Q: The site on this target, a GAG-pre-integrase domain-containing protein from Dothideomycetes, features an aspartate in a loop between helices. How does an antibody Fv meet it?

The target sequence: MVVLEVIEPKYKSDSKWLKDAGYDGMPQFMISYGLKFPEDIDEAKKLIDGFREEQQAEFEAKYKRNTTDPKVIEAAMLWHRRMGHMNYHAVKELPQHSTGMDVDFSKLNVNDLPACSACSSAGMNPFEET

The starting Fv, heavy chain (HC) and light chain (LC): VH: QVQLVQSGAEVKKPGSSVKVSCKASGYNFSTSSMHWVRQAPGQGLEWMGWIIALKDQTQYNEKFKGRVTITADKSTSTAYMELSSLRSEDTAVYYCARYGGHTAYWGQGTTVTVSS VL: DIQMTQSPSSLSASVGDRVTITCKASQNIYEDLAWYQQKPGKAPKSLISSATTLQSGVPSRFSGSGSGTDFTLTISSLQPEDFATYFCQQDSDEPYTFGQGTKVEIK

A model of the two together, with the target as the first chain:
Amino acid sequence: MVVLEVIEPKYKSDSKWLKDAGYDGMPQFMISYGLKFPEDIDEAKKLIDGFREEQQAEFEAKYKRNTTDPKVIEAAMLWHRRMGHMNYHAVKELPQHSTGMDVDFSKLNVNDLPACSACSSAGMNPFEET
Amino acid sequence: QVQLVQSGAEVKKPGSSVKVSCKASGYNFSTSSMHWVRQAPGQGLEWMGWIIALKDQTQYNEKFKGRVTITADKSTSTAYMELSSLRSEDTAVYYCARYGGHTAYWGQGTTVTVSS
Amino acid sequence: DIQMTQSPSSLSASVGDRVTITCKASQNIYEDLAWYQQKPGKAPKSLISSATTLQSGVPSRFSGSGSGTDFTLTISSLQPEDFATYFCQQDSDEPYTFGQGTKVEIK
């Protein structure tokens, strides 16, 4: 089993992108596309950038998430525990001024909250609504 | 499977030339790059240049510029490296190598000895 | 030319040891570094490309890490067949220079 380090397509060097795609390198890539090495290197880089951008869009579609502010996450977990491990959707509905914290739960994505070990030990799922 | 088979060992006098061959199989020779690398006795590896046979395009390490010529014959899938004006410090094992994606495939090496 | 400096030049180790070899580039080469294994009288063999990509057929005890100028090859549990000389090579800029090598010997 090979463990691969995942590098986002937009952060790959041209060299790594070429090797991942199965090319020998920039000169061979350019010749395979009918470009003149080295005269057309700017055009070749534009091609690689275009491929890289397309791959990045696919990557982001797979891994894109709304990321909740860490301070809001911390506050939500605090209130989850304070309120007897209430489900995360119920935490999101807490009145802002009654929490005593300057945080806004209206932007909370409950799927950004971590698992709770106490809930797991008790056979409860805080991600479920009642 | 990729195979690179090189010509046999050579003994040469200073001032002469040597031409090493590398016959390739198991991949598309004309559209792939072929590199040449040498290793002097007890020394590290030294990149000499490459050829892409499709367009007869080459690049050389400037250290060898003017003395090295890399050529290819697409009909026999064979690359050649010729080194001229040989000196004793050119005594080395000469390798051809095909760099394909993440993998390099190497010939068995050709020992060239330059001595009086 | 980009200079590649390996450390150590040689080491002695026992079967089962964890072995670490480093390679330093004289300038940023991003992740454009390969590792090779060479046994006496044999051509080099590809182990790692692009700093971290393990080649097909190479045992998982081999791993590579690093980017920029500092790179490491690690053998997690040395085996009898791993006693060899190891080279790094950069392919960021021509000429594609090699490190001077690290000889791994039986203790």
């Amino acid at each position: 089993m090979v463990v691969l380090e995942v590098i986002e397509p937009k952060y790959k060097s041209d060299s790594k992108w070429l090797k991942d795609a199965g090319y020998d390198g920039m000169p061979q890539f350019m010749i395979s596309y009918g470009l003149k090495f080295p005269e057309d290197i700017d055009e070749a880089k534009k091609l690689i950038d275009g491929f890289r951008e397309e791959q990045q869009a696919e990557f982001e579609a797979k891994y894109k998430r709304n990321t909740t502010d860490p301070k809001v996450i911390e506050a939500a977990m605090l209130w989850h525990r304070r309120m007897g491990h209430m489900n995360y959707h119920a935490v999101k509905e807490l009145p802002q001024h009654s929490t005593g914290m300057d945080v806004d739960f209206s932007k909370l994505n409950v799927n950004d909250l971590p698992a709770c070990s106490a809930c797991s030990s008790a056979g409860m799922n805080p991600f479920e609504e009642t | 499977q990729v195979q690179l088979v090189q010509s046999g060992a050579e003994v040469k006098k200073p001032g002469s030339s040597v031409k090493v061959s590398c016959k390739a199989s198991g991949y598309n020779f004309s559209t792939s790059s072929m590199h040449w690398v040498r290793q002097a006795p007890g020394q590290g590896l030294e990149w000499m240049g490459w050829i892409i046979a499709l367009k007869d395009q080459t690049q050389y390490n400037e250290k060898f510029k003017g003395r090295v010529t890399i050529t290819a014959d697409k009909s026999t899938s064979t690359a050649y490296m010729e080194l001229s004006s040989l000196r004793s410090e050119d005594t080395a094992v000469y390798y051809c190598a095909r760099y394909g994606g993440h993998t390099a495939y190497w010939g068995q090496g050709t020992t060239v000895t330059v001595s009086s | 030319d980009i200079q590649m400096t390996q450390s150590p030049s040689s080491l002695s180790a026992s079967v089962g040891d964890r072995v670490t070899i480093t390679c330093k580039a004289s300038q940023n080469i991003y992740e454009d570094l390969a590792w090779y294994q060479q046994k006496p009288g044999k051509a080099p063999k590809s182990l790692i490309s692009s700093a971290t990509t393990l080649q097909s057929g190479v045992p998982s005890r081999f791993s590579g890490s690093g980017s920029g100028t500092d790179f490491t090859l690690t053998i997690s549990s040395l085996q009898p067949e791993d006693f060899a000389t190891y080279f790094c090579q950069q392919d960021s800029d021509e000429p594609y220079t090699f490190g001077q090598g690290t000889k791994v010997e039986i203790k």

A: Numbered sequentially along each chain, that is target D24, which hydrogen-bonds to HC S33 and forms a salt bridge with HC R98. CDR-H2 covers target P27, I31 and F37, while the LC meets target S13, K16 and K19. All structures and effects here are computed predictions, with no experimental confirmation.

Q: What does HC S33G/G101I do?

A: It is predicted to be strongly deleterious, with no reliable placement of the Fv. HC S33 normally bonds to target D24, and the HC G101 backbone to that of target Y23. Losing the hydroxyl or crowding the glycine's position could each be responsible.

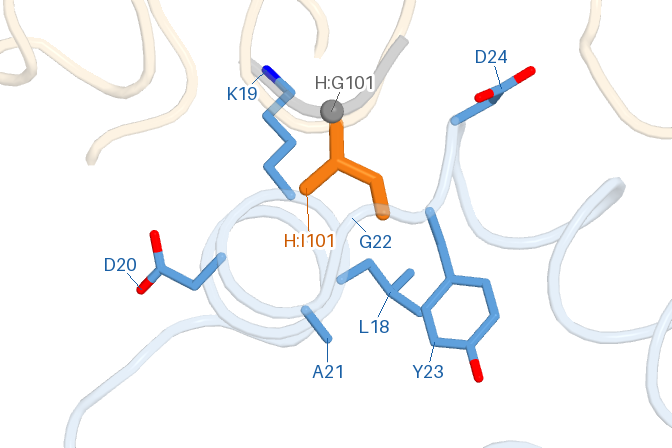
HC G101I overlaid on the earlier pose near target Y23 and D24, with the old side chain gray, the new one orange and target residues blue. Only one of the repeated predictions is pictured each time, with dashes for its possible hydrogen bonds; the text counts only contacts that most of the models share.

Q: And LC E31D, in CDR-L1?

A: The prediction is neutral. The shorter acid keeps a hydrogen bond to target S13 but gives up the S13 backbone and target K16, which bonds to LC T53 instead. The starting Fv remains the working design.

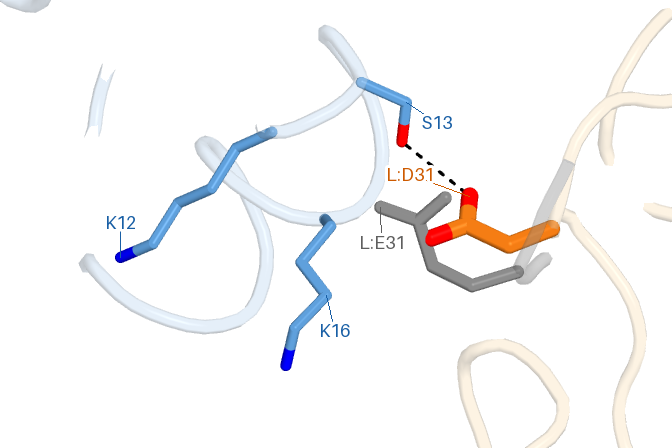
LC E31D beside target K12, S13 and K16.

Q: How does HC S33E/Q57S fare?

A: It comes out far behind, and its binding mode is uncertain. Glutamate would put negative charge beside target D24, while serine may be too short to reach target F37 as HC Q57 does. Their effects cannot be separated.

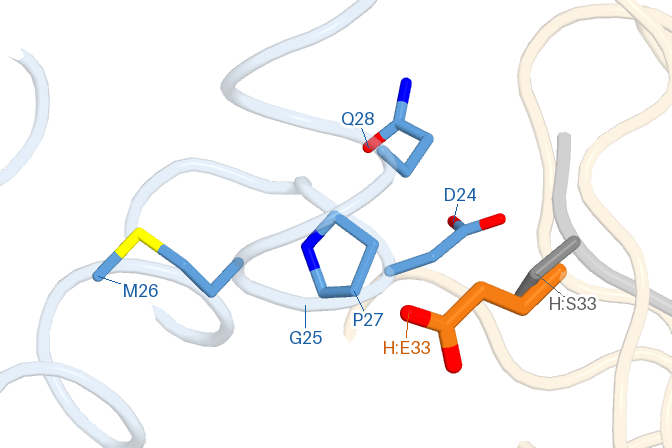
HC S33E overlaid on the earlier pose near target D24 and P27.

Q: What about HC G101Y alone?

A: This is predicted to be strongly deleterious, leaving no dependable pose. Both mutants with bulk here fall far behind, suggesting that the backbone bond to target Y23 relies on glycine's small size or flexibility.

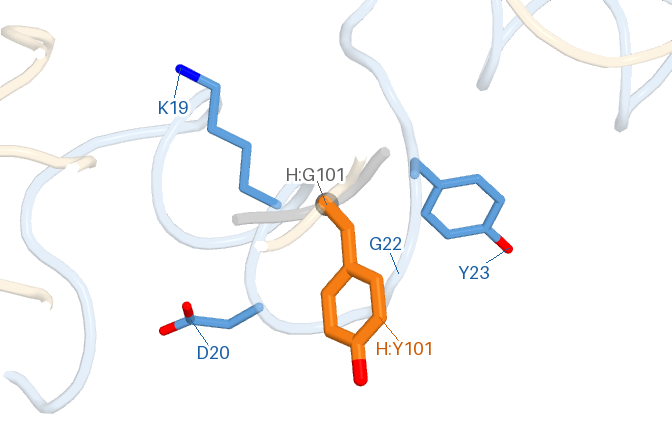
HC G101Y with target K19, D20, G22 and Y23.

Q: And HC Q59P?

A: Proline comes out far behind, without a credible complex. HC Q59 rests against target F37, and proline, lacking a backbone NH, may distort the strand supporting that contact.

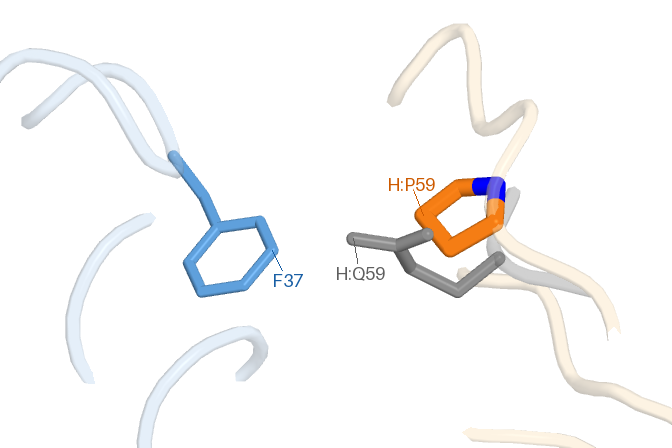
HC Q59P overlaid on the earlier pose near target F37.

Q: What happens with HC G100H, in CDR-H3?

A: It is predicted to be beneficial. Glycine only grazes target D24, whereas histidine hydrogen-bonds to it and to the target G22 backbone. Its ring nitrogens can donate hydrogen bonds, which plausibly suits this oxygen-rich loop. This becomes the working design.

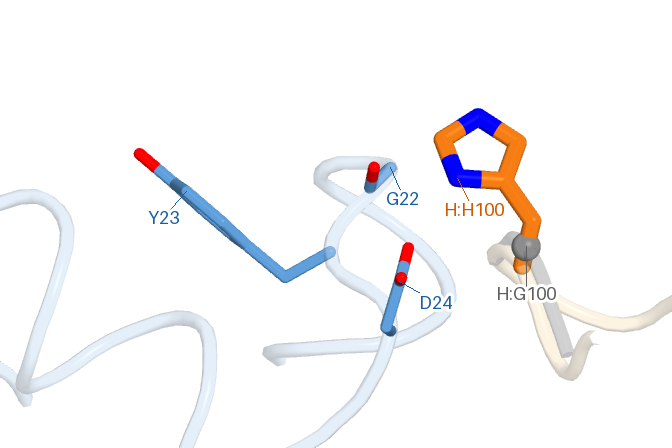
HC G100H beside target G22, Y23 and D24.

Q: And HC H100T at the same position?

A: Threonine comes out behind. Probably too short, it loses histidine's bonds and merely brushes target D24. The bonds from HC G101 to target Y23 and HC H102 to target D20 also vanish, despite a new salt bridge between LC D32 and target K19. Histidine stays.

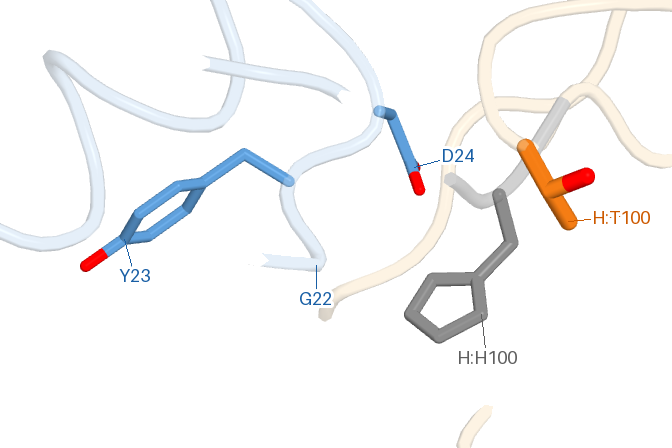
HC H100T beside target G22, Y23 and D24.

Q: What does HC I52W do in CDR-H2?

A: The prediction is strongly deleterious, with no trustworthy pose. Isoleucine nestles against target P27, Q28 and I31, and that helical surface probably leaves too little room for an indole.

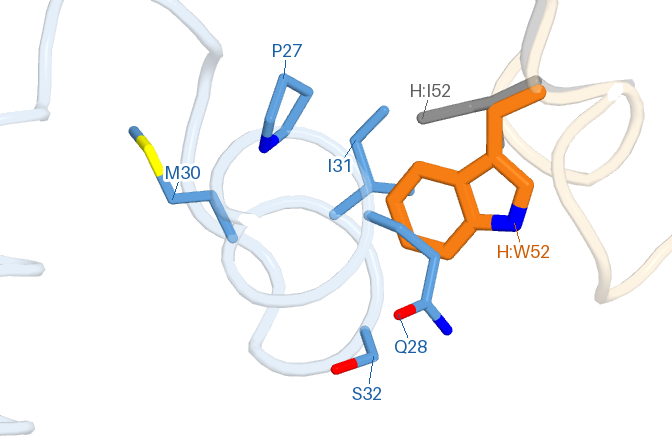
HC I52W overlaid on the earlier pose near target P27, Q28 and I31.

Q: And HC Q57W?

A: This mutant comes out ahead. Glutamine touches target I31 and bonds to the target F37 backbone; tryptophan trades that bond for broad contact with target P27, I31, K36 and F37. Covering this largely nonpolar patch likely explains the gain. Elsewhere, HC S33 loses its side-chain bond to target D24, and LC E31 shifts from target S13 to K12. The working design now carries HC Q57W/G100H.

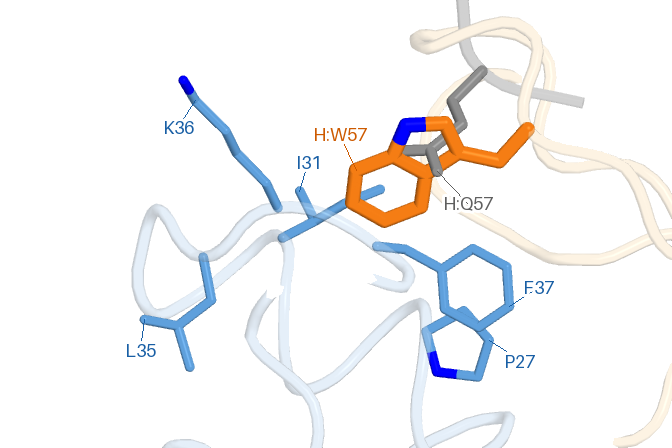
HC Q57W among target P27, I31, K36 and F37.

Q: How about HC Q59N with LC D91I?

A: Together they are predicted to be strongly deleterious. Asparagine still touches target F37, but isoleucine loses the salt bridge to target K19, bonding to target S15 only through its own backbone. HC bonds to target D20 and Y23 disappear too. The lost charge is a plausible cause, though untested alone.

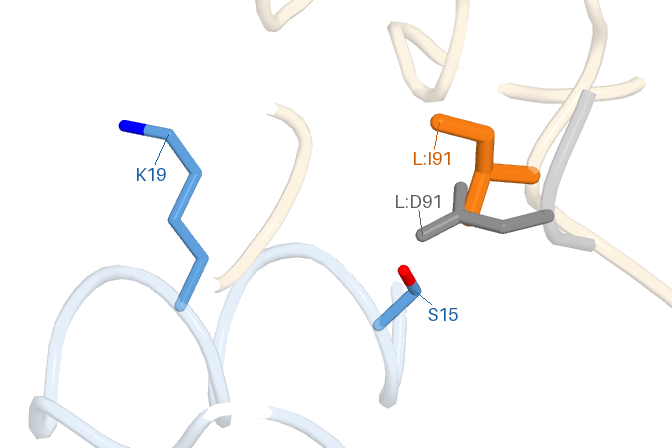
LC D91I beside target S15 and K19.

Q: And LC D32Y/S49N?

A: The pair falls far behind, with no settled pose. LC D32 bonds to target S13, while framework LC S49 makes no consistent target contact. Replacing a small acid with a ring near the target's lysines may hurt, but the framework substitution could also contribute.

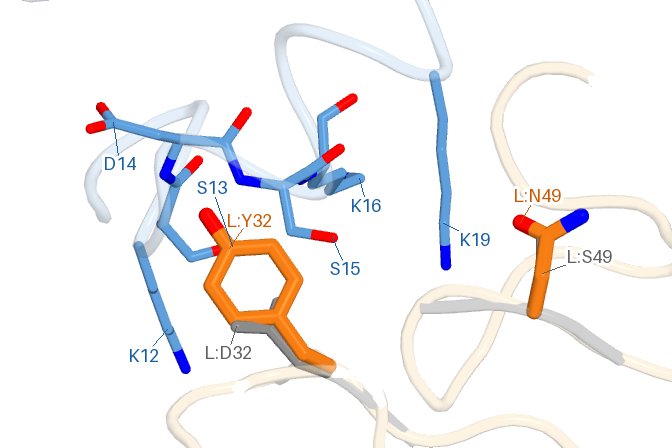
LC D32Y/S49N overlaid on the earlier pose near target S13, K16 and K19.

Q: What of HC T31H with LC D32W?

A: It is predicted to be strongly deleterious, and the Fv cannot be placed reliably. The original residues bond to target Q28, through the HC T31 backbone, and to target S13. An aromatic at LC 32 is again suspect, but again not isolated.

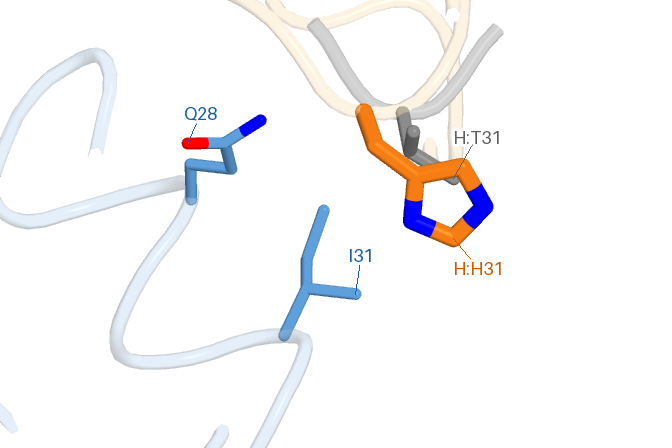
HC T31H overlaid on the earlier pose near target Q28 and I31.

Q: What does HC H100Y give?

A: Tyrosine comes out behind. It only skims target G22 and D24, losing histidine's bond to D24, while the HC R98 salt bridge and HC G101 backbone bond also go. With glycine, threonine and tyrosine all trailing, histidine's particular reach and bonding geometry seem to matter.

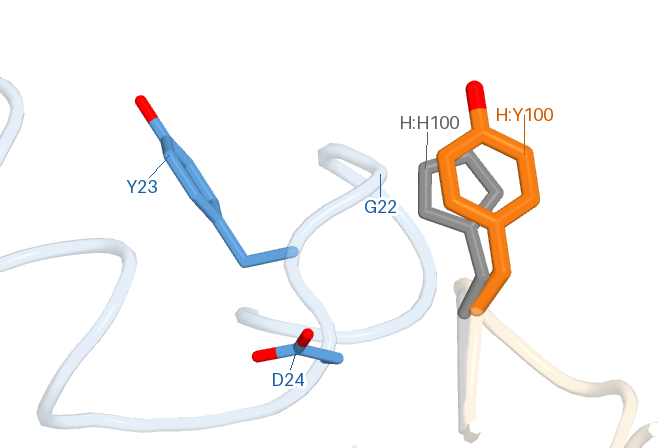
HC H100Y beside target G22, Y23 and D24.

Q: And LC Y30I?

A: The substitution is predicted to be neutral and is not kept. Tyrosine lies against target K12 and S13, isoleucine against S13 only. LC S67 loses a bond to target K12 as HC S32 gains one to target D24. The ring appears dispensable.

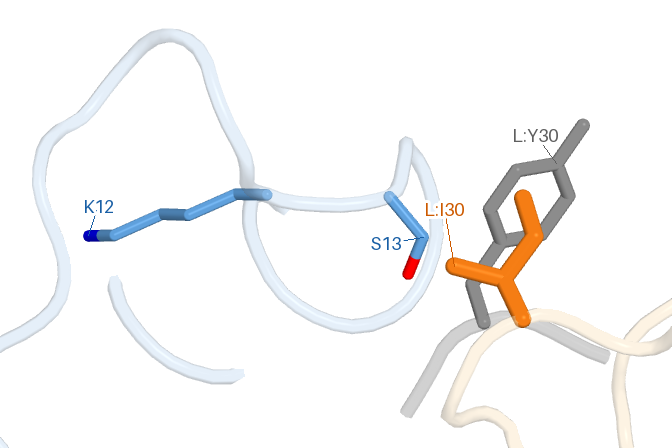
LC Y30I beside target K12 and S13.

Q: How does HC W57T with LC E31D do?

A: It lands far behind in the prediction. Threonine retains only target F37 from tryptophan's patch, and aspartate scarcely reaches target K12 and K16. Since LC E31D alone is neutral in the starting Fv, losing tryptophan is the likelier cause.

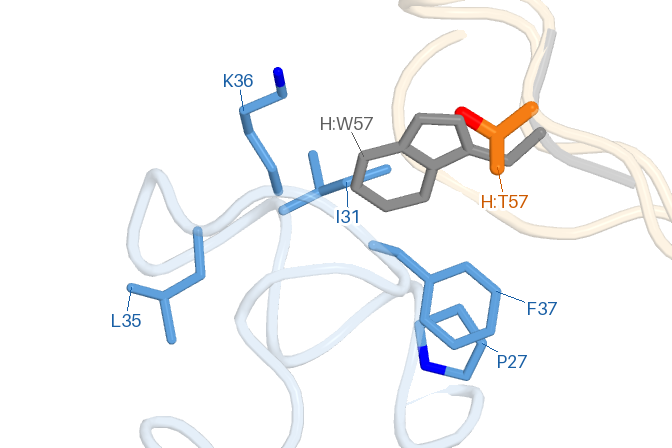
HC W57T with target P27, I31, K36 and F37.

Q: And HC S33V/K55Y?

A: This pair is predicted to be beneficial and is kept. Valine preserves serine's backbone bond to target D24 and adds side-chain contact with it. Tyrosine replaces lysine against target I31, which HC L54 now touches too. Closer nonpolar packing may explain the gain, but neither substitution can be credited alone.

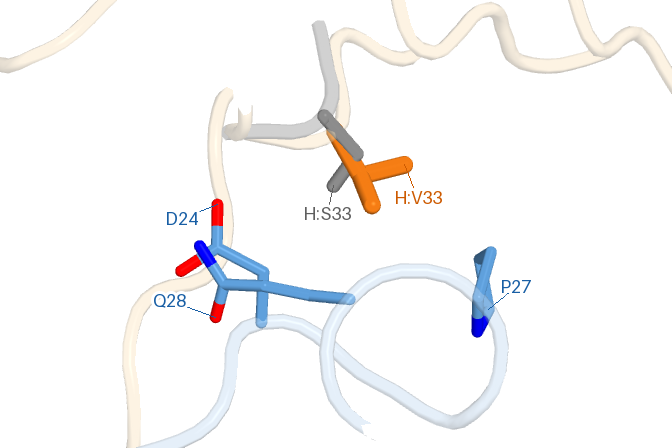
HC S33V beside target D24, P27 and Q28.

Q: Which design is best overall?

A: The one carrying HC S33V/K55Y/Q57W/G100H with an unchanged LC. It comes out far ahead of the start, though its predicted interface is only moderately confident.

Its sequence: VH: QVQLVQSGAEVKKPGSSVKVSCKASGYNFSTSVMHWVRQAPGQGLEWMGWIIALYDWTQYNEKFKGRVTITADKSTSTAYMELSSLRSEDTAVYYCARYHGHTAYWGQGTTVTVSS VL: DIQMTQSPSSLSASVGDRVTITCKASQNIYEDLAWYQQKPGKAPKSLISSATTLQSGVPSRFSGSGSGTDFTLTISSLQPEDFATYFCQQDSDEPYTFGQGTKVEIK

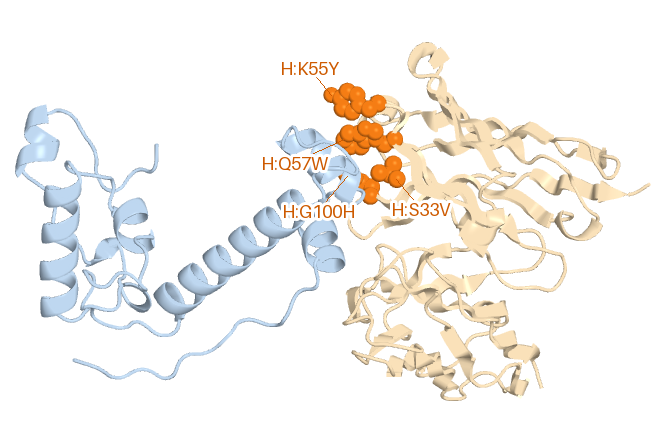
The whole final complex, with the target pale blue, the Fv pale orange and the substituted side chains as orange spheres.

Q: What does this target want from a binder?

A: Around target D24, the predictions favor histidine at HC 100, the retained arginine at HC 98, and a compact, uncharged residue such as valine at HC 33. Glycine at HC 101 and histidine at HC 102 hold target Y23 and D20. Over target P27, I31 and F37 they favor nonpolar cover fitted to the space: tryptophan at HC 57, isoleucine at HC 52, and possibly tyrosine at HC 55. Acids at LC 91 and 32 appear to suit target K19 and S13, while LC 30 and 31 tolerate some change.

They disfavor large rings at HC 52 or 101, proline at HC 59, and threonine or tyrosine at HC 100. On evidence from paired substitutions only, they also argue against glycine or glutamate at HC 33, small residues at HC 57, aromatics at LC 32 and removing the charge at LC 91.